Variants of a minibinder against methylated-DNA--[protein]-cysteine S-methyltransferase

The target is methylated-DNA--[protein]-cysteine S-methyltransferase from Pseudomonadota.

Target sequence: MKVYQARLVTPFAVLGILTDHEQLTGIDFLPVEATALEPQSLFAREVCAQLQAYLADSQFRFELPLLPRGTPYQQKVWQALLKIPAGQSESYGALASQLGSAPRAIGQACGANPIPVIIPCHRVLGKDGLGGFMNHSDGGALKIKRWLLEHEHVQLRPAG

Starting binder sequence: MSEIELAKAFIRRVVRRLKRRPGEAKPVIEFAFDYIKTLDEETYEEVMKIIEKNGYEEMFRKN

Structure prediction before any mutation:
Amino acid sequence: MKVYQARLVTPFAVLGILTDHEQLTGIDFLPVEATALEPQSLFAREVCAQLQAYLADSQFRFELPLLPRGTPYQQKVWQALLKIPAGQSESYGALASQLGSAPRAIGQACGANPIPVIIPCHRVLGKDGLGGFMNHSDGGALKIKRWLLEHEHVQLRPAG
Amino acid sequence: MSEIELAKAFIRRVVRRLKRRPGEAKPVIEFAFDYIKTLDEETYEEVMKIIEKNGYEEMFRKN
Repeated sequence: MKVYQARLVTPFAVLGILTDHEQLTGIDFLPVEATALEPQSLFAREVCAQLQAYLADSQFRFELPLLPRGTPYQQKVWQALLKIPAGQSESYGALASQLGSAPRAIGQACGANPIPVIIPCHRVLGKDGLGGFMNHSDGGALKIKRWLLEHEHVQLRPAG
Repeated sequence: MSEIELAKAFIRRVVRRLKRRPGEAKPVIEFAFDYIKTLDEETYEEVMKIIEKNGYEEMFRKN
């Protein structure tokens, strides 16, 4: 059972905040019915404050200590994602070329991202549309990805 | 980390944002104001030293 340091209500999900000391280790997308939880530490309050600033203005840039646990390859991919600005996107293929990798491997690493929203895996798009999000292609996960991209003013193809 | 060290680390991140992206700092400054009001006197003095050393005391002055 995870012990969230906060559960922040947003228009698209309740965000479960996970920290290890003064470093952010995870964000979970919880159902909108999940109970809010006030931040339990100064750092959790800081994380929530920046998330709320981003919700109010998609150009707000996160500056937080992150500790995304994963393999060296996953961390390499996540570091590359952090360089994609709000309002922009990259294809899985372009990112694969940048990293000397393959699009499927990029997609796997993006899906394993433990800190979505802040590590912007939603900014990586498929050739014919959104692609996946958090290892899902169903309507719930893709609605969140679309919300984030529209919030950031990324031009999107129709879902249909 | 002690309460003072945590407060100082947080304030250093606020100051860093003010230096790098002053036009984007308002919501972080507002949060920092609310937080600083809750501090005991010793911790308040320590964080204000950091703010003053970096030239931002006027931004954090109460009415």

Every structure described here is a computed model, and every binding outcome is a prediction rather than a measurement.

In the first round, the binder mutations L6V/E24Y are predicted to leave affinity about where it is in the starting design. In the binder's first helix, L6 rests against target E22, whereas V6 lies against target L42. In the following loop, Y24 trades the glutamate's salt bridge with target R61 for packing against target Q59. The mutations may be individually neutral or may offset each other. The starting sequence remains the working design.

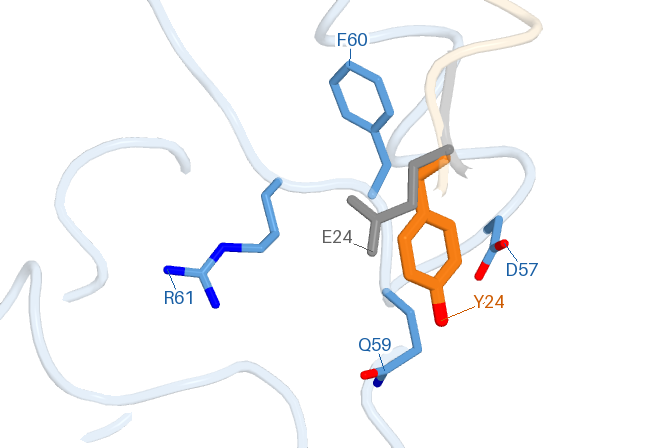
E24Y near target D57, Q59, F60 and R61, with the old side chain in gray, the new one in orange and target residues in blue. In every panel, a dashed line is a polar contact in that particular model; the text goes by what most predictions agree on, which may be fewer bonds.

Round two, E24S alone, gives a large predicted improvement on the working design. The salt bridge with target R61 is again lost, and serine only grazes target F60, so the contacts do not explain the gain. Since the tyrosine variant brings no such benefit, this loop position may favor a small side chain. E24S is carried forward.

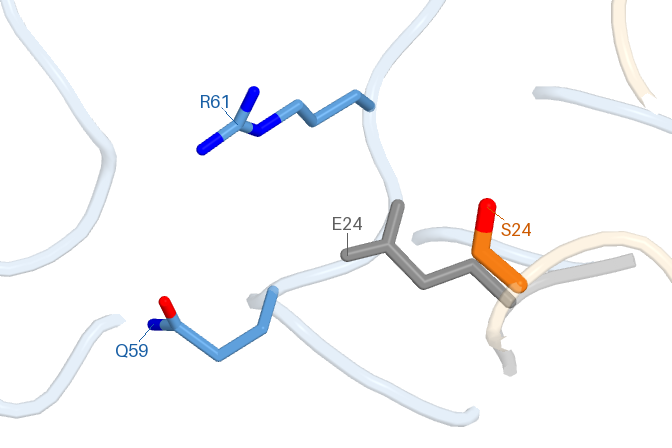
E24S beside target Q59 and R61.

With E57D in round three, modeled binding holds roughly steady. Position 57 is in the binder's fourth helix, and neither acid makes a lasting contact with the target. Shortening a side chain away from the interface while keeping its charge appears to matter little, and the mutation is not kept.

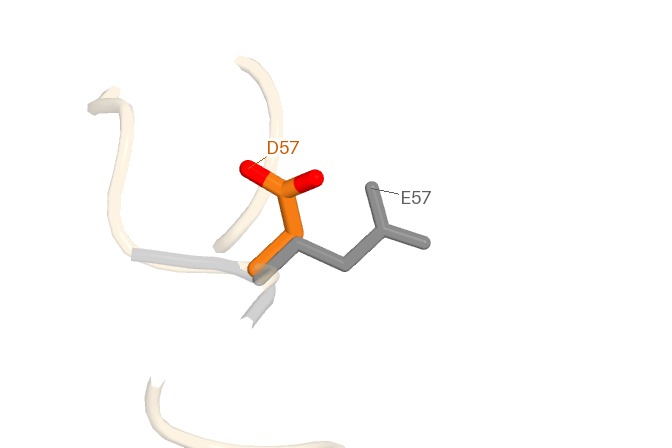
E57D, with no target residue close enough to be drawn.

For L6Y in round four, the computed verdict is much weaker binding. Tyrosine keeps the leucine's contact with target E22, reaches target F43 and hydrogen bonds to target E46. However, the binder shifts, and although it forms other new contacts, its F10, R13 and R17 lose their packing against target L42, P65 and E63, respectively. The larger ring seems to fit only by displacing the helix. L6 stays.

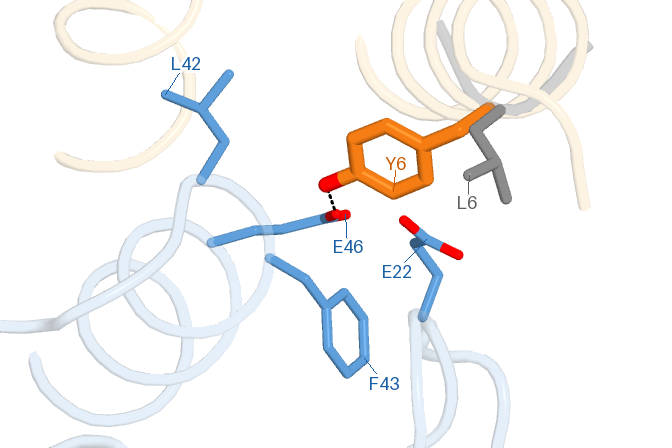
L6Y near target E22, L42, F43 and E46, with the old binder laid onto the new pose.

Under V28L in round five, predicted affinity falls sharply. V28, in the binder's second helix, sits against target F60. Leucine keeps that contact and extends to target Q50, but the neighboring binder residue P27 comes away from F60. Both side chains are hydrophobic, so the likely problem is shape, with leucine too long for this space. The working design keeps V28.

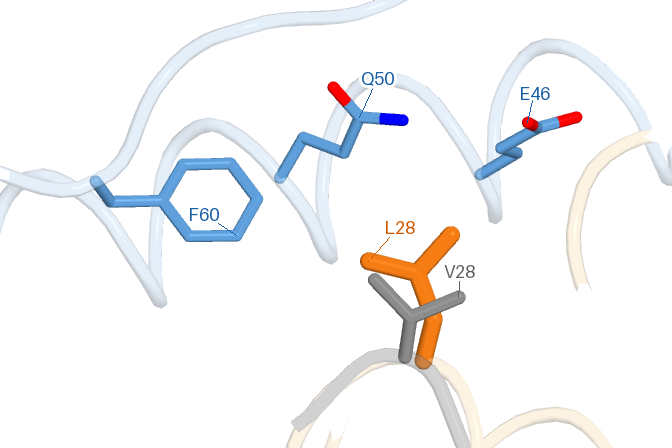
V28L among target E46, Q50 and F60.

In round six, A7D/R21D is predicted to reduce affinity relative to the working design. Binder R21, in the loop, lies close to the like-charged target R61 and forms a salt bridge with target E63. Aspartate pairs with R61 instead. Position 7 only brushes target L42 before and after. The cost could come from losing the E63 bridge or from adding acidic groups near an acidic surface, but the two mutations cannot be separated. Both are dropped.

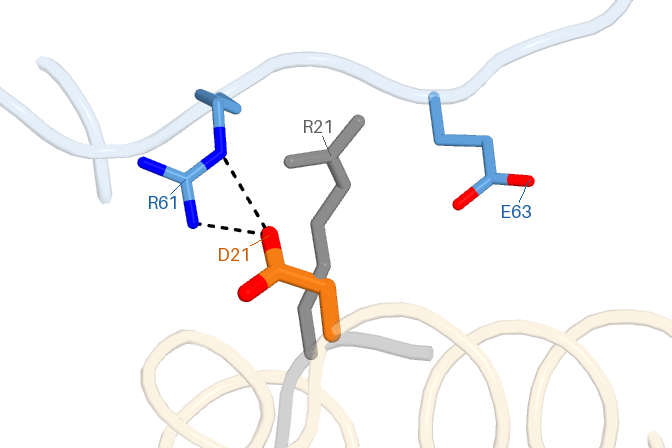
R21D beside target R61 and E63.

Round seven, R13F/F31N, is a large predicted step back. In the working design, binder R13 forms a salt bridge with target E46 and lies against target P65, while binder F31 covers R45, E46 and A49 on a target helix. The variant cannot be placed reliably on the target, so its contacts are unknown. Removing a charge pair and a broad aromatic contact together plausibly loosens both interface helices. Neither mutation is kept.

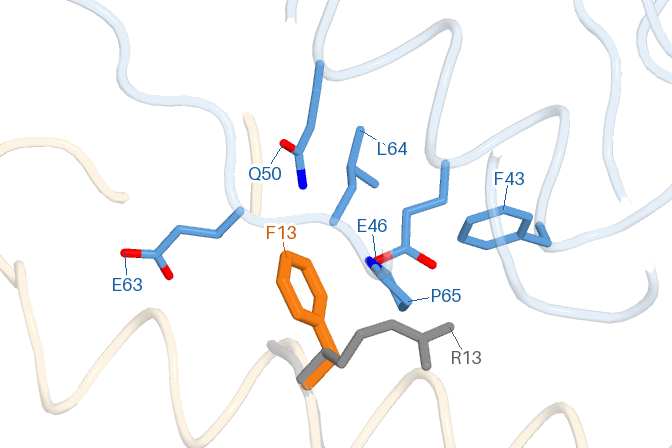
R13F laid onto the earlier design's pose, near target residues including E46, E63 and P65.

With F10W/R17K in round eight, modeled binding deteriorates severely. Binder F10 ordinarily rests on target L42 and E46, and binder R17 lies along target F60 and E63 while hydrogen bonding to the backbone of target R61. The variant has no dependable binding geometry. Tryptophan may be too bulky, or lysine may fit poorly in place of arginine, but neither can be singled out. The working design is unchanged.

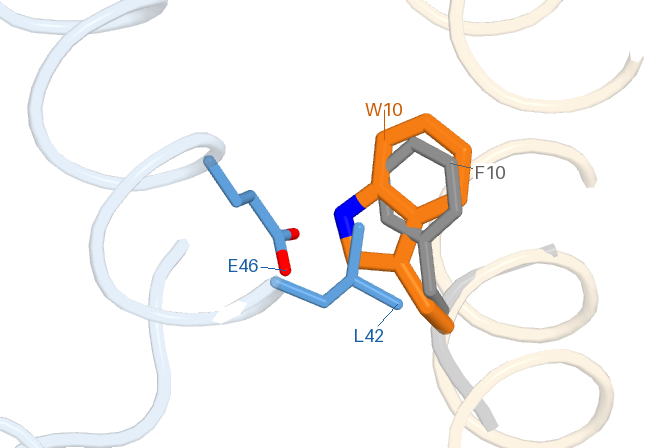
F10W laid onto the earlier design's pose, beside target L42 and E46.

For R13Y alone in round nine, the prediction is far weaker binding. Tyrosine cannot reproduce the arginine's salt bridge with target E46, and the binder's position becomes uncertain. Here an aromatic replacement is costly even with binder F31 intact, which suggests that position 13 needs a flexible, positively charged side chain. R13 is retained.

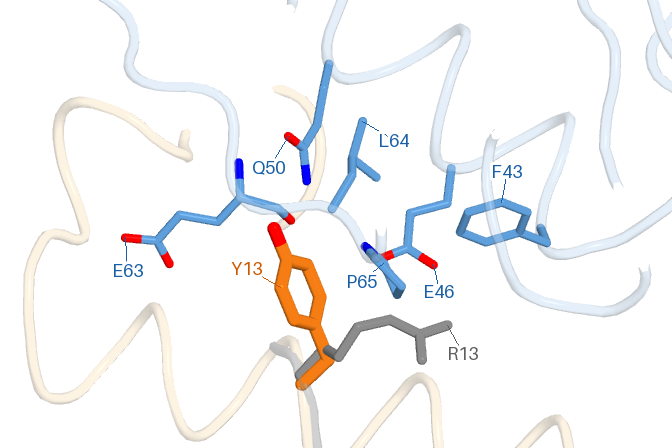
R13Y laid onto the earlier design's pose, near target residues including E46, E63 and P65.

Under F31I/Y35F in round ten, expected affinity declines. Both positions are in the binder's second helix. Isoleucine still meets target R45 and A49 but no longer E46, while F35 keeps the tyrosine's contact with target L42. Binder P27 and V28 also lose their hold on target F60, though binder S24 moves against it. Thinner packing along this helix is a plausible cause, but neither mutation is isolated. The pair is set aside.

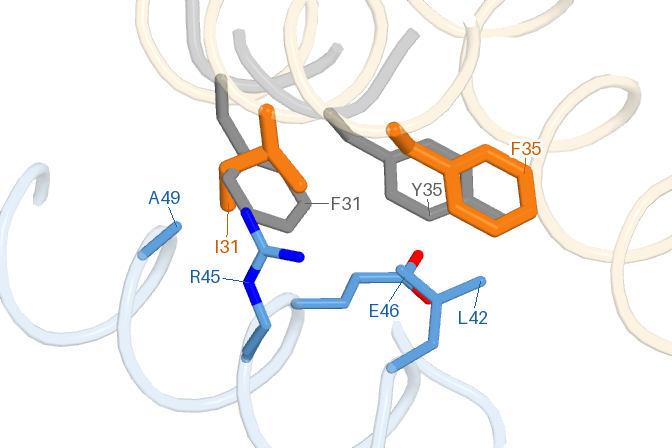
F31I/Y35F facing target L42, R45, E46 and A49.

In round eleven, R17Y is predicted to reduce affinity greatly. Where arginine lies against target F60 and E63 and bonds to the backbone of target R61, the tyrosine variant yields no trustworthy complex to inspect. A broad, rigid ring may be hard to accommodate against this target loop. The mutation is not adopted.

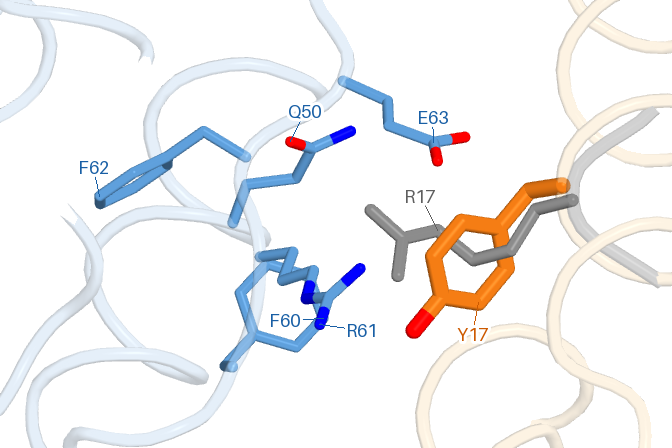
R17Y laid onto the earlier design's pose, near target Q50, F60, R61, F62 and E63.

Round twelve, R21N, is a predicted improvement on the working design. Asparagine replaces the salt bridge to target E63 with a hydrogen bond and removes a positive charge from beside target R61. Binder R13 also gains a salt bridge with target E22, and binder R17 a hydrogen bond to target Q50. A neutral amide may suit this spot because either charge would have a like-charged target neighbor. R21N joins E24S in the working design.

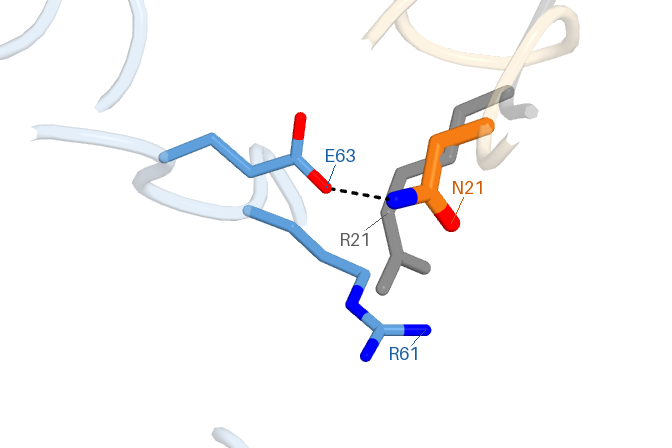
R21N beside target R61 and E63.

With L6F/R20Y in round thirteen, computed binding worsens markedly. Beforehand, binder L6 touches target E22, and binder R20, at the other end of the first helix, only skims target E63. Afterward, the binder has no well-defined placement. The result agrees with L6Y in suggesting that a ring fits poorly at position 6, although R20Y may contribute. Both mutations are discarded.

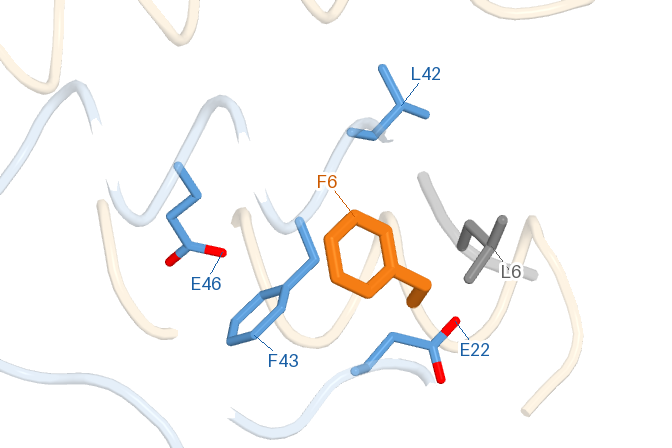
L6F near target E22, L42, F43 and E46.

For F10Q/F31A in round fourteen, the modeled verdict is a large loss of affinity. The two binder phenylalanines together cover the target helix at L42, R45, E46 and A49, and the variant cannot be positioned with confidence. Glutamine is polar and uncharged and alanine has little reach, so the pair probably gives up packing without supplying a compensating attraction. Neither is carried forward.

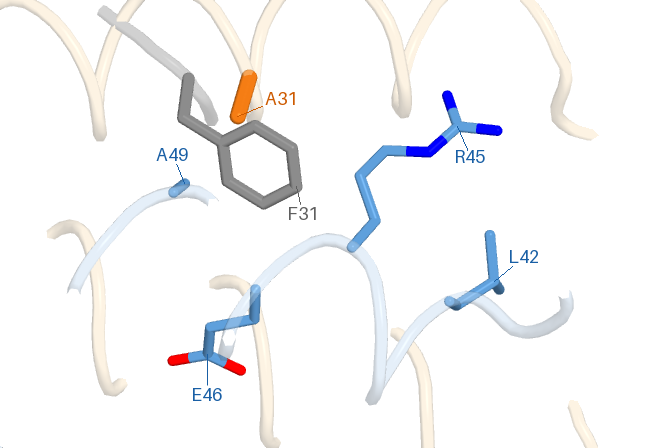
F31A facing target L42, R45, E46 and A49.

Under R17V/I51L in round fifteen, predicted affinity rises sharply. Valine preserves the packing against target F60 and E63 while giving up the hydrogen bonds to target Q50 and the R61 backbone. Binder R16 now lies against E63 and forms a salt bridge with it. A compact hydrophobic residue may fit F60 well while leaving E63 to a neighboring arginine. Position 51, in the binder's third helix, has no persistent target contact either way, but an indirect contribution cannot be excluded. Both mutations enter the working design.

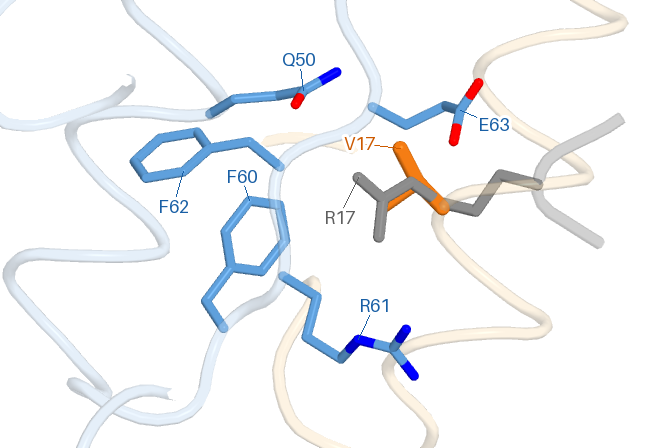
R17V among target Q50, F60, R61, F62 and E63.

In round sixteen, F10R/F33K is predicted to enhance affinity over the working design. Binder F10 by now rests only on target E46. Arginine lies along target L42 and E46 and forms salt bridges with target E22 and E46, so it appears to offer both packing and a complementary charge, which glutamine and tryptophan lack. Position 33, in the second helix, stays out of steady contact, and its share of the gain is unknown. Both mutations are kept.

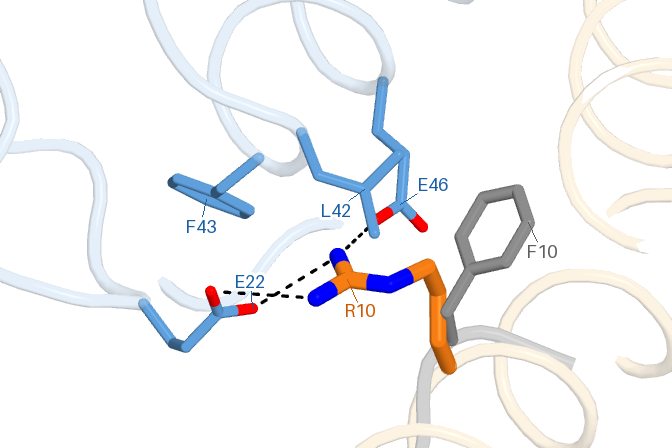
F10R among target E22, L42, F43 and E46.

Round seventeen, P27S, brings essentially no predicted change. In the binder's second helix, proline sits against target A49, Q52 and A53. Serine keeps the A49 contact and hydrogen bonds to the target backbone at A49 and A53. The polar bonds seem roughly to repay the lost packing, and the working design keeps P27.

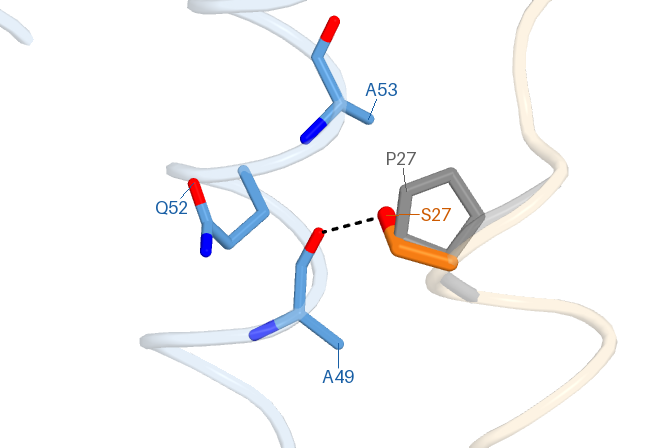
P27S beside target A49, Q52 and A53.

With R20N in round eighteen, modeled binding stays about level. Binder R20 forms a salt bridge with target E63 and a hydrogen bond to the backbone of target F62, but brings its charge close to target R61. Asparagine still lies against R61 and hydrogen bonds to E63. Relief from repulsion may balance the lost attraction. R20 stays.

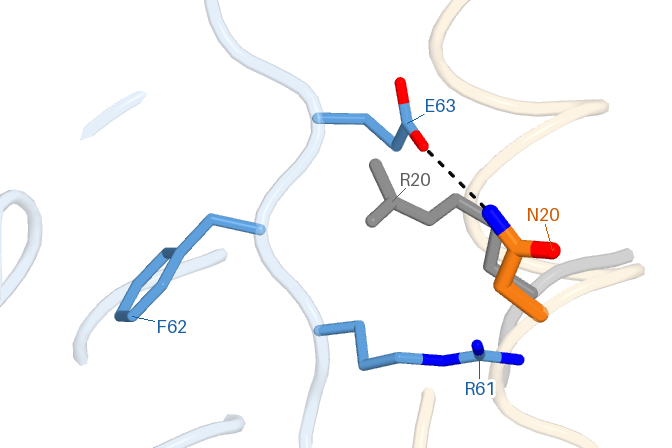
R20N beside target R61, F62 and E63.

The best design overall is the one from round sixteen, carrying F10R/R17V/R21N/E24S/F33K/I51L. It is predicted to bind far better than the starting design, and its interface is modeled with confidence.

Final binder sequence: MSEIELAKARIRRVVRVLKRNPGSAKPVIEFAKDYIKTLDEETYEEVMKILEKNGYEEMFRKN

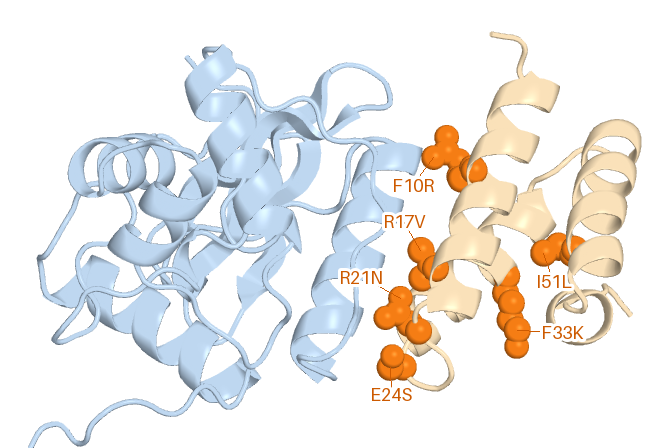
The whole final complex, with the target in pale blue, the binder in pale orange and the side chains that differ from the start as orange spheres.

Against this target, the predictions favor a first helix that meets acidic residues with arginines: binder R10 with target E22 and E46, R13 with target E46, and R16 with target E63. Binder position 20 does about equally well with arginine or asparagine. Around target F60, they favor compact hydrophobic side chains, as in binder V17 and V28. In the binder loop near target R61, they favor small, neutral polar residues, N21 and S24, even at the price of salt bridges. On the second helix, the favored designs keep F31 spread across the target helix and Y35 against target L42, while position 27 accepts proline or serine.

The predictions disfavor aromatic rings at binder positions 6, 13 and 17 and the longer leucine at 28. On the evidence of paired mutations only, they also argue against shrinking F31 and against placing aspartates at 7 and 21. An added contact is not enough in itself: the favored side chains match the local charge and fit the space available.